Q: The target is a bacterial ChrR-like cupin domain-containing protein: MRNGPATIVDQLRSLELQEPGAAAAAVYDQPIALRLLYEDPASGEEHYLVRYPAGVRGRVHRHTAAHTIVVLEGRLDANGQVIGPGAYAHFPAGEPMQHQATAQGPCLFVLLFHGPFDVEVLGEQSGGC

The starting minibinder is: MTAEEIDQLFYEVLVRLLKENGELTYEVLMMIFDEFDKLAEKYPEMKKDVRFMKHYLKVMMSL

Predicted complex (target, then binder):
């Protein structure tokens, strides 16, 4: 099957991000902003520019698809490791994940899902008994 | 339709399905997507908004 034309964004930081409307946003405690960069339904590839607000907290979850993060601005806490601008992180399929911004500021990053979206929430266990 | 009316329709689907099912699982997400598709069929001007909300929820579940 033939792919479409190349997708080129000269300046990622110049893209406008989109948020949900206020009523839908109220369902979520800390809404994020995003922009779709690329998708291919046949492969399941979905690529996004994402901004997490300061202090956003994630849930432990798992994807069947591997994904990659490149941090452009701010700092991202990925599984307890804080990474900053210029960082590249690849997460294999099926590994438990938790992503969150630090309390010090928002984080802007590229998120690449390399296959069909699927997610399993594993709970927020931190040293629990 | 106004932006506020569109937003309210998304809100009503989200609140109903999350209340009925407790947590946002992959199965509940797919139910939400089906309801959003019905909205886009009923109100074709919402097609762009429905597409955005589907991507938004996928990324939200990836937090």
């Amino acid at each position: 099957m033939r792919n479409g034309p190349a997708t080129i964004v000269d300046q990622l930081r110049s893209l406008e991000l989109q948020e949900p409307g206020a009523a839908a946003a109220a369902v979520y405690d800390q809404p994020i902003a995003l922009r779709l960069l690329y998708e291919d339904p046949a492969s399941g590839e979905e690529h996004y520019l994402v901004r997490y607000p300061a202090g956003v907290r994630g849930r432990v979850h798992r994807h069947t698809a591997a994904h990659t993060i490149v941090v452009l601005e701010g700092r991202l806490d990925a599984n307890g490791q804080v990474i900053g601008p210029g960082a590249y992180a690849h997460f294999p399929a099926g590994e438990p994940m938790q992503h969150q911004a630090t309390a010090q500021g928002p984080c802007l990053f590229v998120l690449l899902f390399h296959g069909p979206f699927d997610v399993e929430v594993l709970g927020e266990q931190s040293g629990g008994c | 339709m106004t932006a506020e009316e569109i937003d309210q329709l998304f809100y009503e689907v989200l609140v109903r399905l999350l209340k009925e099912n407790g947590e946002l699982t992959y199965e509940v997400l797919m139910m939400i997507f089906d309801e959003f598709d019905k909205l886009a069929e009923k109100y074709p001007e919402m097609k762009k908004d429905v597409r955005f909300m589907k991507h938004y929820l996928k990324v939200m579940m990836s937090l």

A: Every structure and binding outcome here is predicted from models of the complex, not measured.

Q: What does V15M do in the binder?

A: Predicted binding is essentially unchanged, so the starting design remains the incumbent. Valine and methionine alike only graze target Val27 from this spot in helix 1.

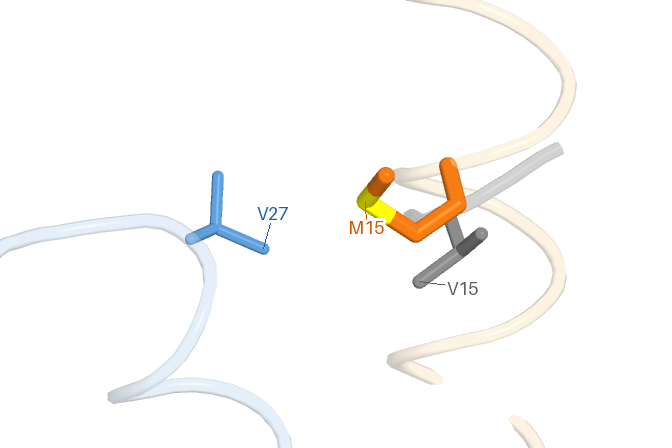
V15M beside target Val27, with the old side chain gray, the new one orange and target residues blue. Here and below, any dashes link polar atoms that lie close in one sampled model; the text counts only contacts that most of the models share.

Q: And L24Y+L29F?

A: This mutant ranks about level and is set aside. In a binder loop, Tyr24 settles against target Tyr28, but in helix 2, Phe29 loses leucine's contact with target Phe117. The two effects may cancel.

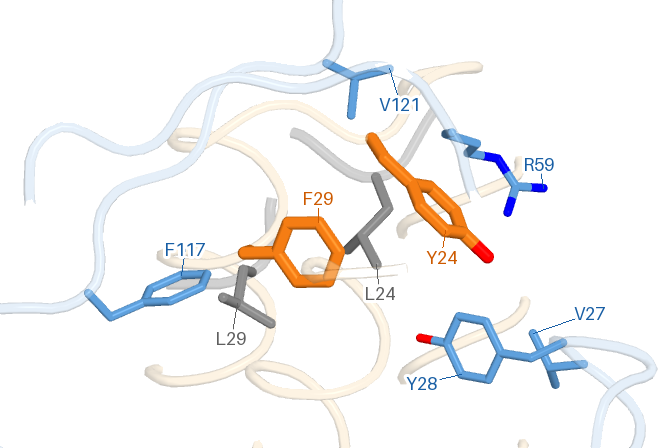
L24Y+L29F with target Tyr28 and Phe117.

Q: What about M60G?

A: Computed binding holds roughly steady, and the incumbent stays. Glycine gives up most of methionine's packing from helix 3 against target Tyr28 and Ile32, suggesting that this packing alone contributes little.

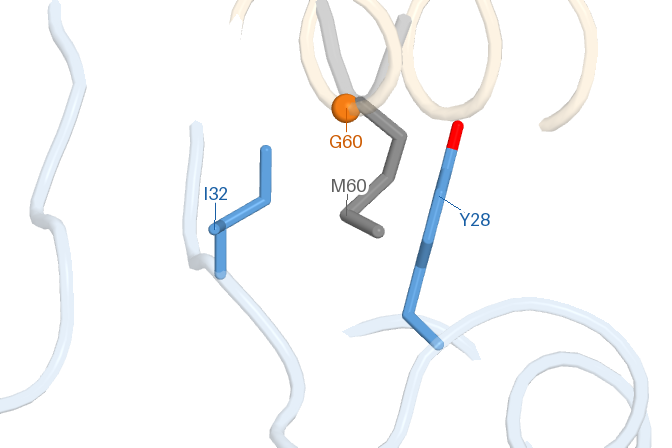
M60G near target Tyr28 and Ile32.

Q: How does K58M+L63H fare?

A: It ranks lower. In helix 3, Met58 still touches target Phe117 but cannot form lysine's salt bridge to target Glu46. At the binder's tip, His63 hydrogen-bonds to target Tyr52 while losing leucine's contacts with target Ile32 and Val56. Either mutation could be responsible.

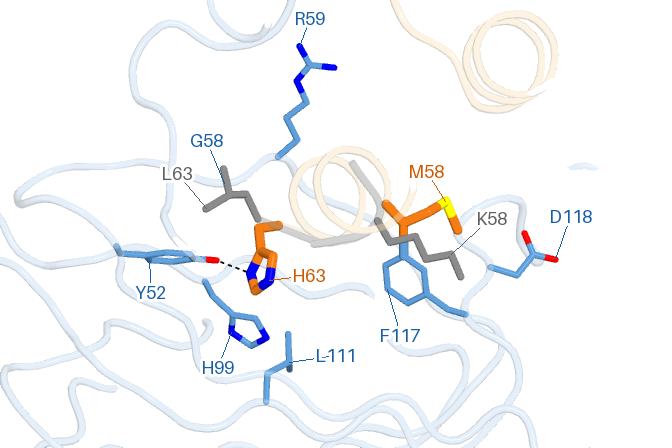
K58M+L63H with target Tyr52, His99 and Phe117.

Q: What happens with D7Q+H55Y?

A: Predicted binding is improved, making this the incumbent. In helix 3, Tyr55 keeps histidine's packing against target Leu36 and Tyr48, and its longer reach moves the hydrogen bond from target Tyr48 to Glu39. In helix 1, Gln7 retains aspartate's hydrogen bonds to the target backbone at Ala22 and Ala23, but not Ala24. Neither mutation can be credited alone.

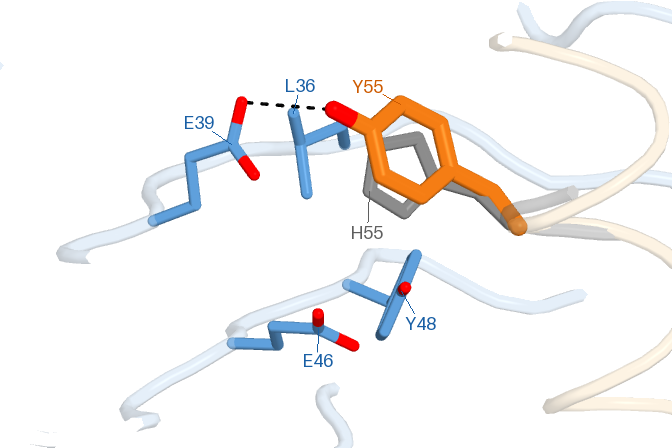
H55Y among target Leu36, Glu39 and Tyr48.

Q: And Y56L+K58W?

A: Computed binding goes down sharply, with no reliable placement of the binder. In the incumbent's helix 3, Tyr56 nestles among target Pro20, Ala24, Ile32 and Leu34 and hydrogen-bonds to the Ile32 backbone, while Lys58 pairs with target Glu46. Leucine lacks the hydroxyl and tryptophan the charge, so both losses may matter.

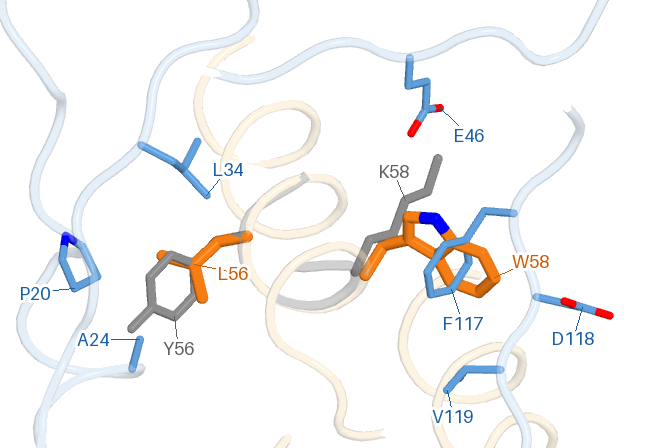
Y56L+K58W laid onto the incumbent's pose, near target Pro20, Leu34 and Glu46.

Q: What does L29P do?

A: The modelled interaction gets weaker. Proline loses leucine's contact with target Phe117, and binder Tyr26 leaves target Phe117 and Asp118. Lacking a backbone amide hydrogen, proline may distort helix 2.

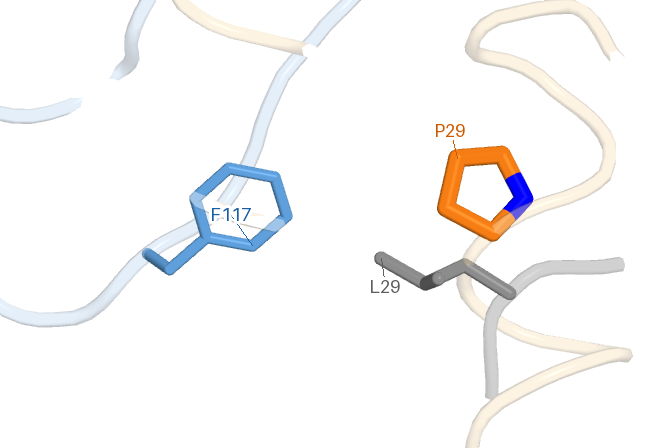
L29P beside target Phe117.

Q: How about L24I?

A: The ranking hardly moves, so leucine stays. Both isomers merely brush target Tyr28 and Arg59 from the loop, which probably leaves little to gain or lose.

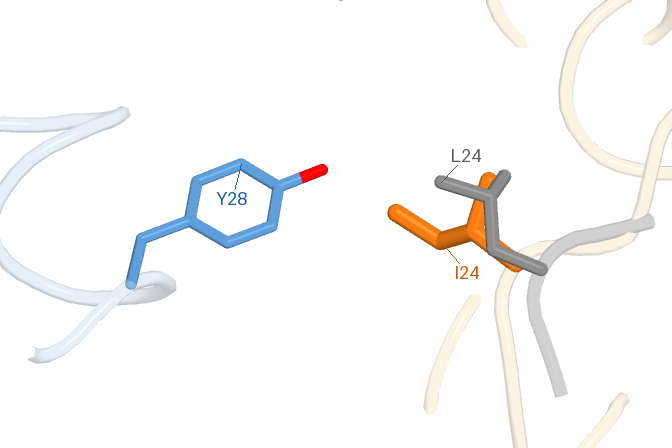
L24I beside target Tyr28.

Q: And E23H?

A: Predicted binding is reduced. The binder's loop residue Glu23 lies near the similarly charged target Glu124, whereas histidine makes no lasting contact. Removing a repulsion might be expected to help, so the local contacts do not explain this, though distant binder Leu63 also loses touch with target Arg57 and Gly58.

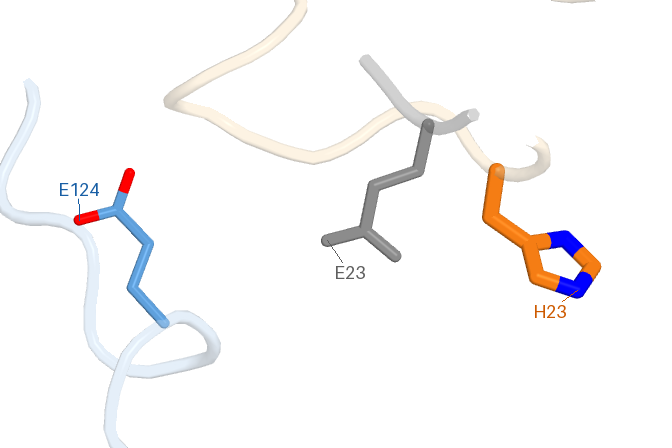
E23H with target Glu124.

Q: What comes of M60R?

A: It ranks higher and becomes the incumbent. Arginine's long stem preserves methionine's packing against target Tyr28 and Ile32, while its polar head hydrogen-bonds to the target backbone at Gln30 and Arg57. Since glycine here makes little difference, the added bonds are the likelier source of the gain.

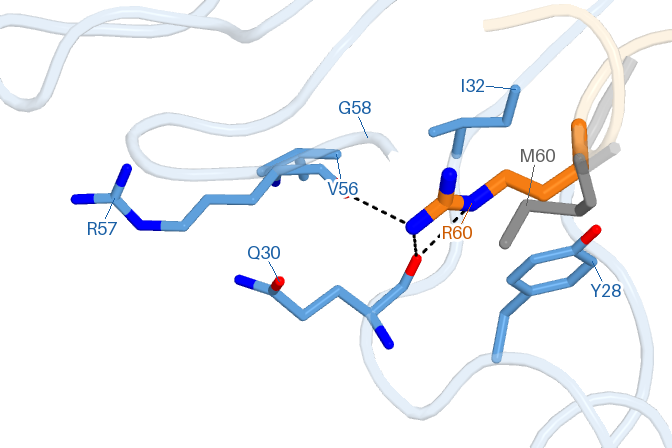
M60R among target Tyr28, Gln30, Ile32 and Arg57.

Q: What about F52L?

A: Computed binding goes down. From helix 3, Phe52 spreads across target Gln18, Glu19, Pro20 and Leu34. Leucine keeps only the Gln18 contact, apparently being too small to cover the patch.

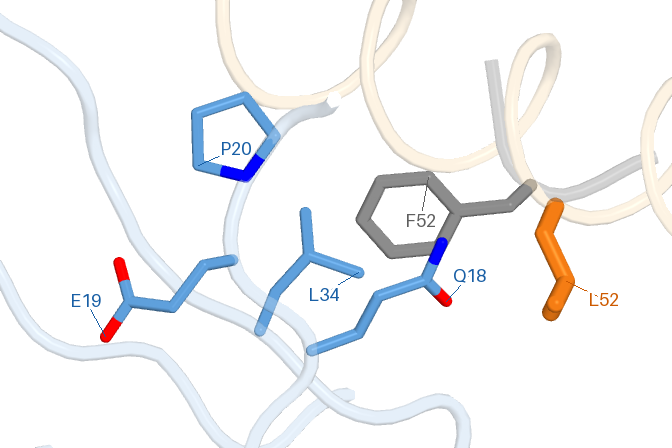
F52L with target Gln18, Glu19, Pro20 and Leu34.

Q: And F52M?

A: This mutant also ranks below the incumbent. Methionine only skims target Gln18 and Leu34, suggesting that a flexible hydrophobic chain cannot replace the broad, flat ring.

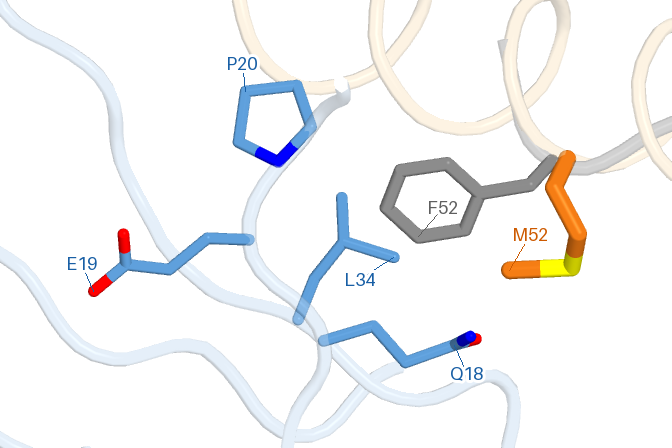
F52M near target Gln18 and Leu34.

Q: How does F10Y+M61L do?

A: The modelled interaction weakens. Binder position 10, in helix 1, still hardly reaches target Ala23, and position 61, in helix 3, still rests on target Val119, so neither offers a direct explanation. Losses elsewhere may contribute, including binder Arg60's hydrogen bond to target Gln30.

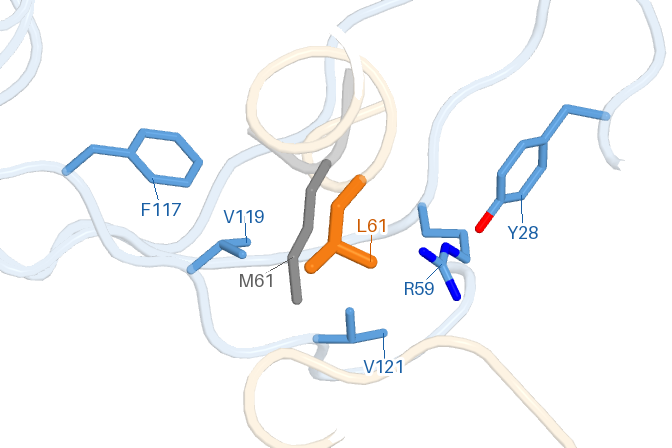
M61L near target Phe117 and Val119.

Q: What does F52E do?

A: Predicted binding is greatly reduced, and no dependable bound arrangement emerges. Glutamate replaces the ring with a negative charge where target Glu19 could repel it and the nonpolar Pro20 and Leu34 would offer little in return.

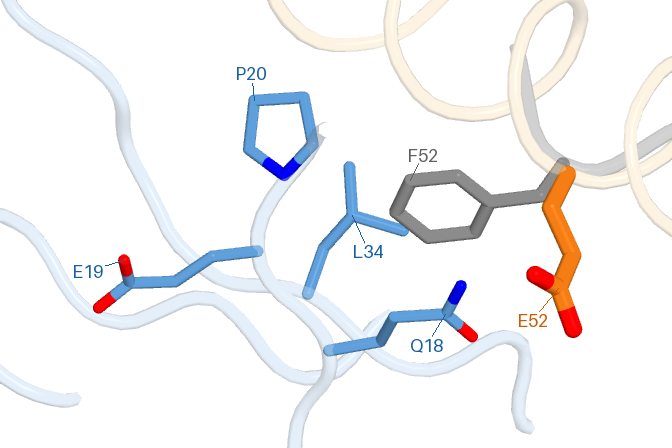
F52E laid onto the incumbent's pose, beside target Glu19, Pro20 and Leu34.

Q: And Y56I+L63D?

A: It ranks far lower, with the binder's position too uncertain to assign contacts. Isoleucine removes binder Tyr56's ring and its hydrogen bond to target Ile32. Aspartate puts a charge where the incumbent's Leu63 lies against target Tyr52, His99, Phe109 and Leu111, a largely hydrophobic pocket. Both look costly, but their shares cannot be separated.

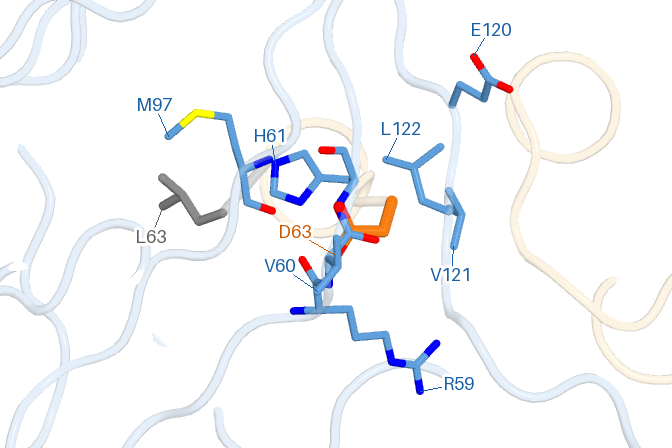
L63D laid onto the incumbent's pose, with target Arg59, His61 and Met97.

Q: What happens with M61F?

A: The modelled interaction gets stronger, and this mutant takes over as incumbent. Phe61 exchanges methionine's contact with target Val119 for target Phe117, and its backbone hydrogen-bonds to target Tyr28. Nearby, binder Met53, Leu57 and Val59 gain contacts with target Ala24, Tyr28 and Leu111 respectively, although binder Ser62 loses its bond to target His61. Pairing aromatic rings may help seat helix 3.

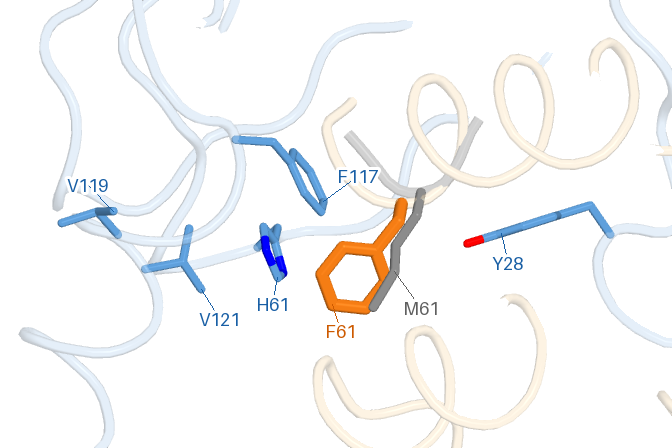
M61F among target Tyr28, Phe117 and Val119.

Q: How about Q7D+Y11E?

A: Computed binding drops. Asp7 makes the same contacts as glutamine, while Glu11 keeps target Ala23 but loses tyrosine's reach to target Ala26. Binder Leu14, Met53 and Tyr56 also lose contacts along this alanine-rich target helix. Swapping a ring for a charge against that nonpolar surface is a plausible cause, though it is not isolated.

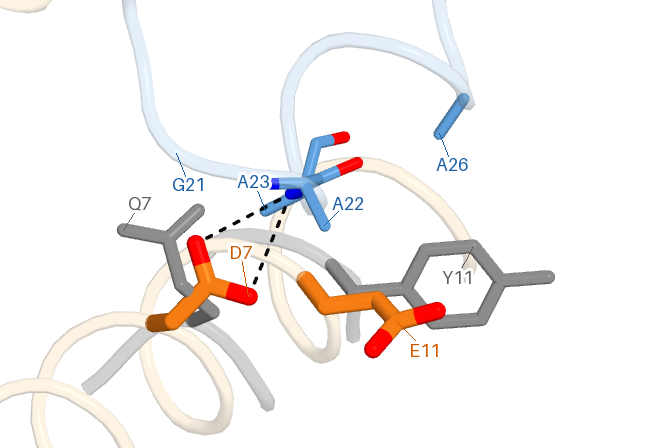
Q7D+Y11E with target Gly21, Ala22, Ala23 and Ala26.

Q: Which design ranks highest overall?

A: The one carrying D7Q+H55Y+M60R+M61F, whose predicted binding is greatly improved over the start: MTAEEIQQLFYEVLVRLLKENGELTYEVLMMIFDEFDKLAEKYPEMKKDVRFMKYYLKVRFSL

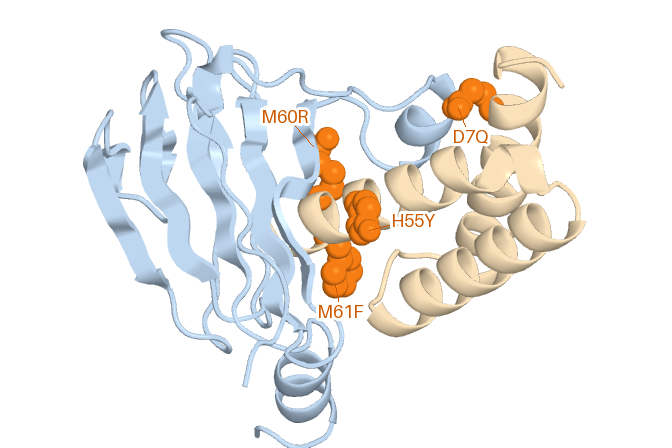
The final complex, with the target pale blue, the binder pale orange and side chains that differ from the start as orange spheres.

Q: What does this target want from a binder?

A: The predictions favor an interface carried by binder helix 3. They prefer phenylalanine at 52, over target Pro20 and Leu34, and at 61, against target Phe117. At 60 they favor arginine, which both packs and reaches the target backbone.

Evidence from paired mutations is less certain, but supports binder Tyr55 bonding to target Glu39, binder Tyr56 bonding to the target backbone at Ile32, binder Lys58 opposite target Glu46, and binder Leu63 in the hydrophobic pocket. On the flanks, binder Gln7 and Tyr11 meet the target's alanine-rich helix, while binder positions 15 and 24 tolerate the mutations tried.

The predictions disfavor smaller or acidic replacements for the binder's Phe52, proline at 29 and histidine at 23. They also count against combinations that remove the binder's Tyr56 or Lys58, or put acidic side chains against nonpolar target surfaces.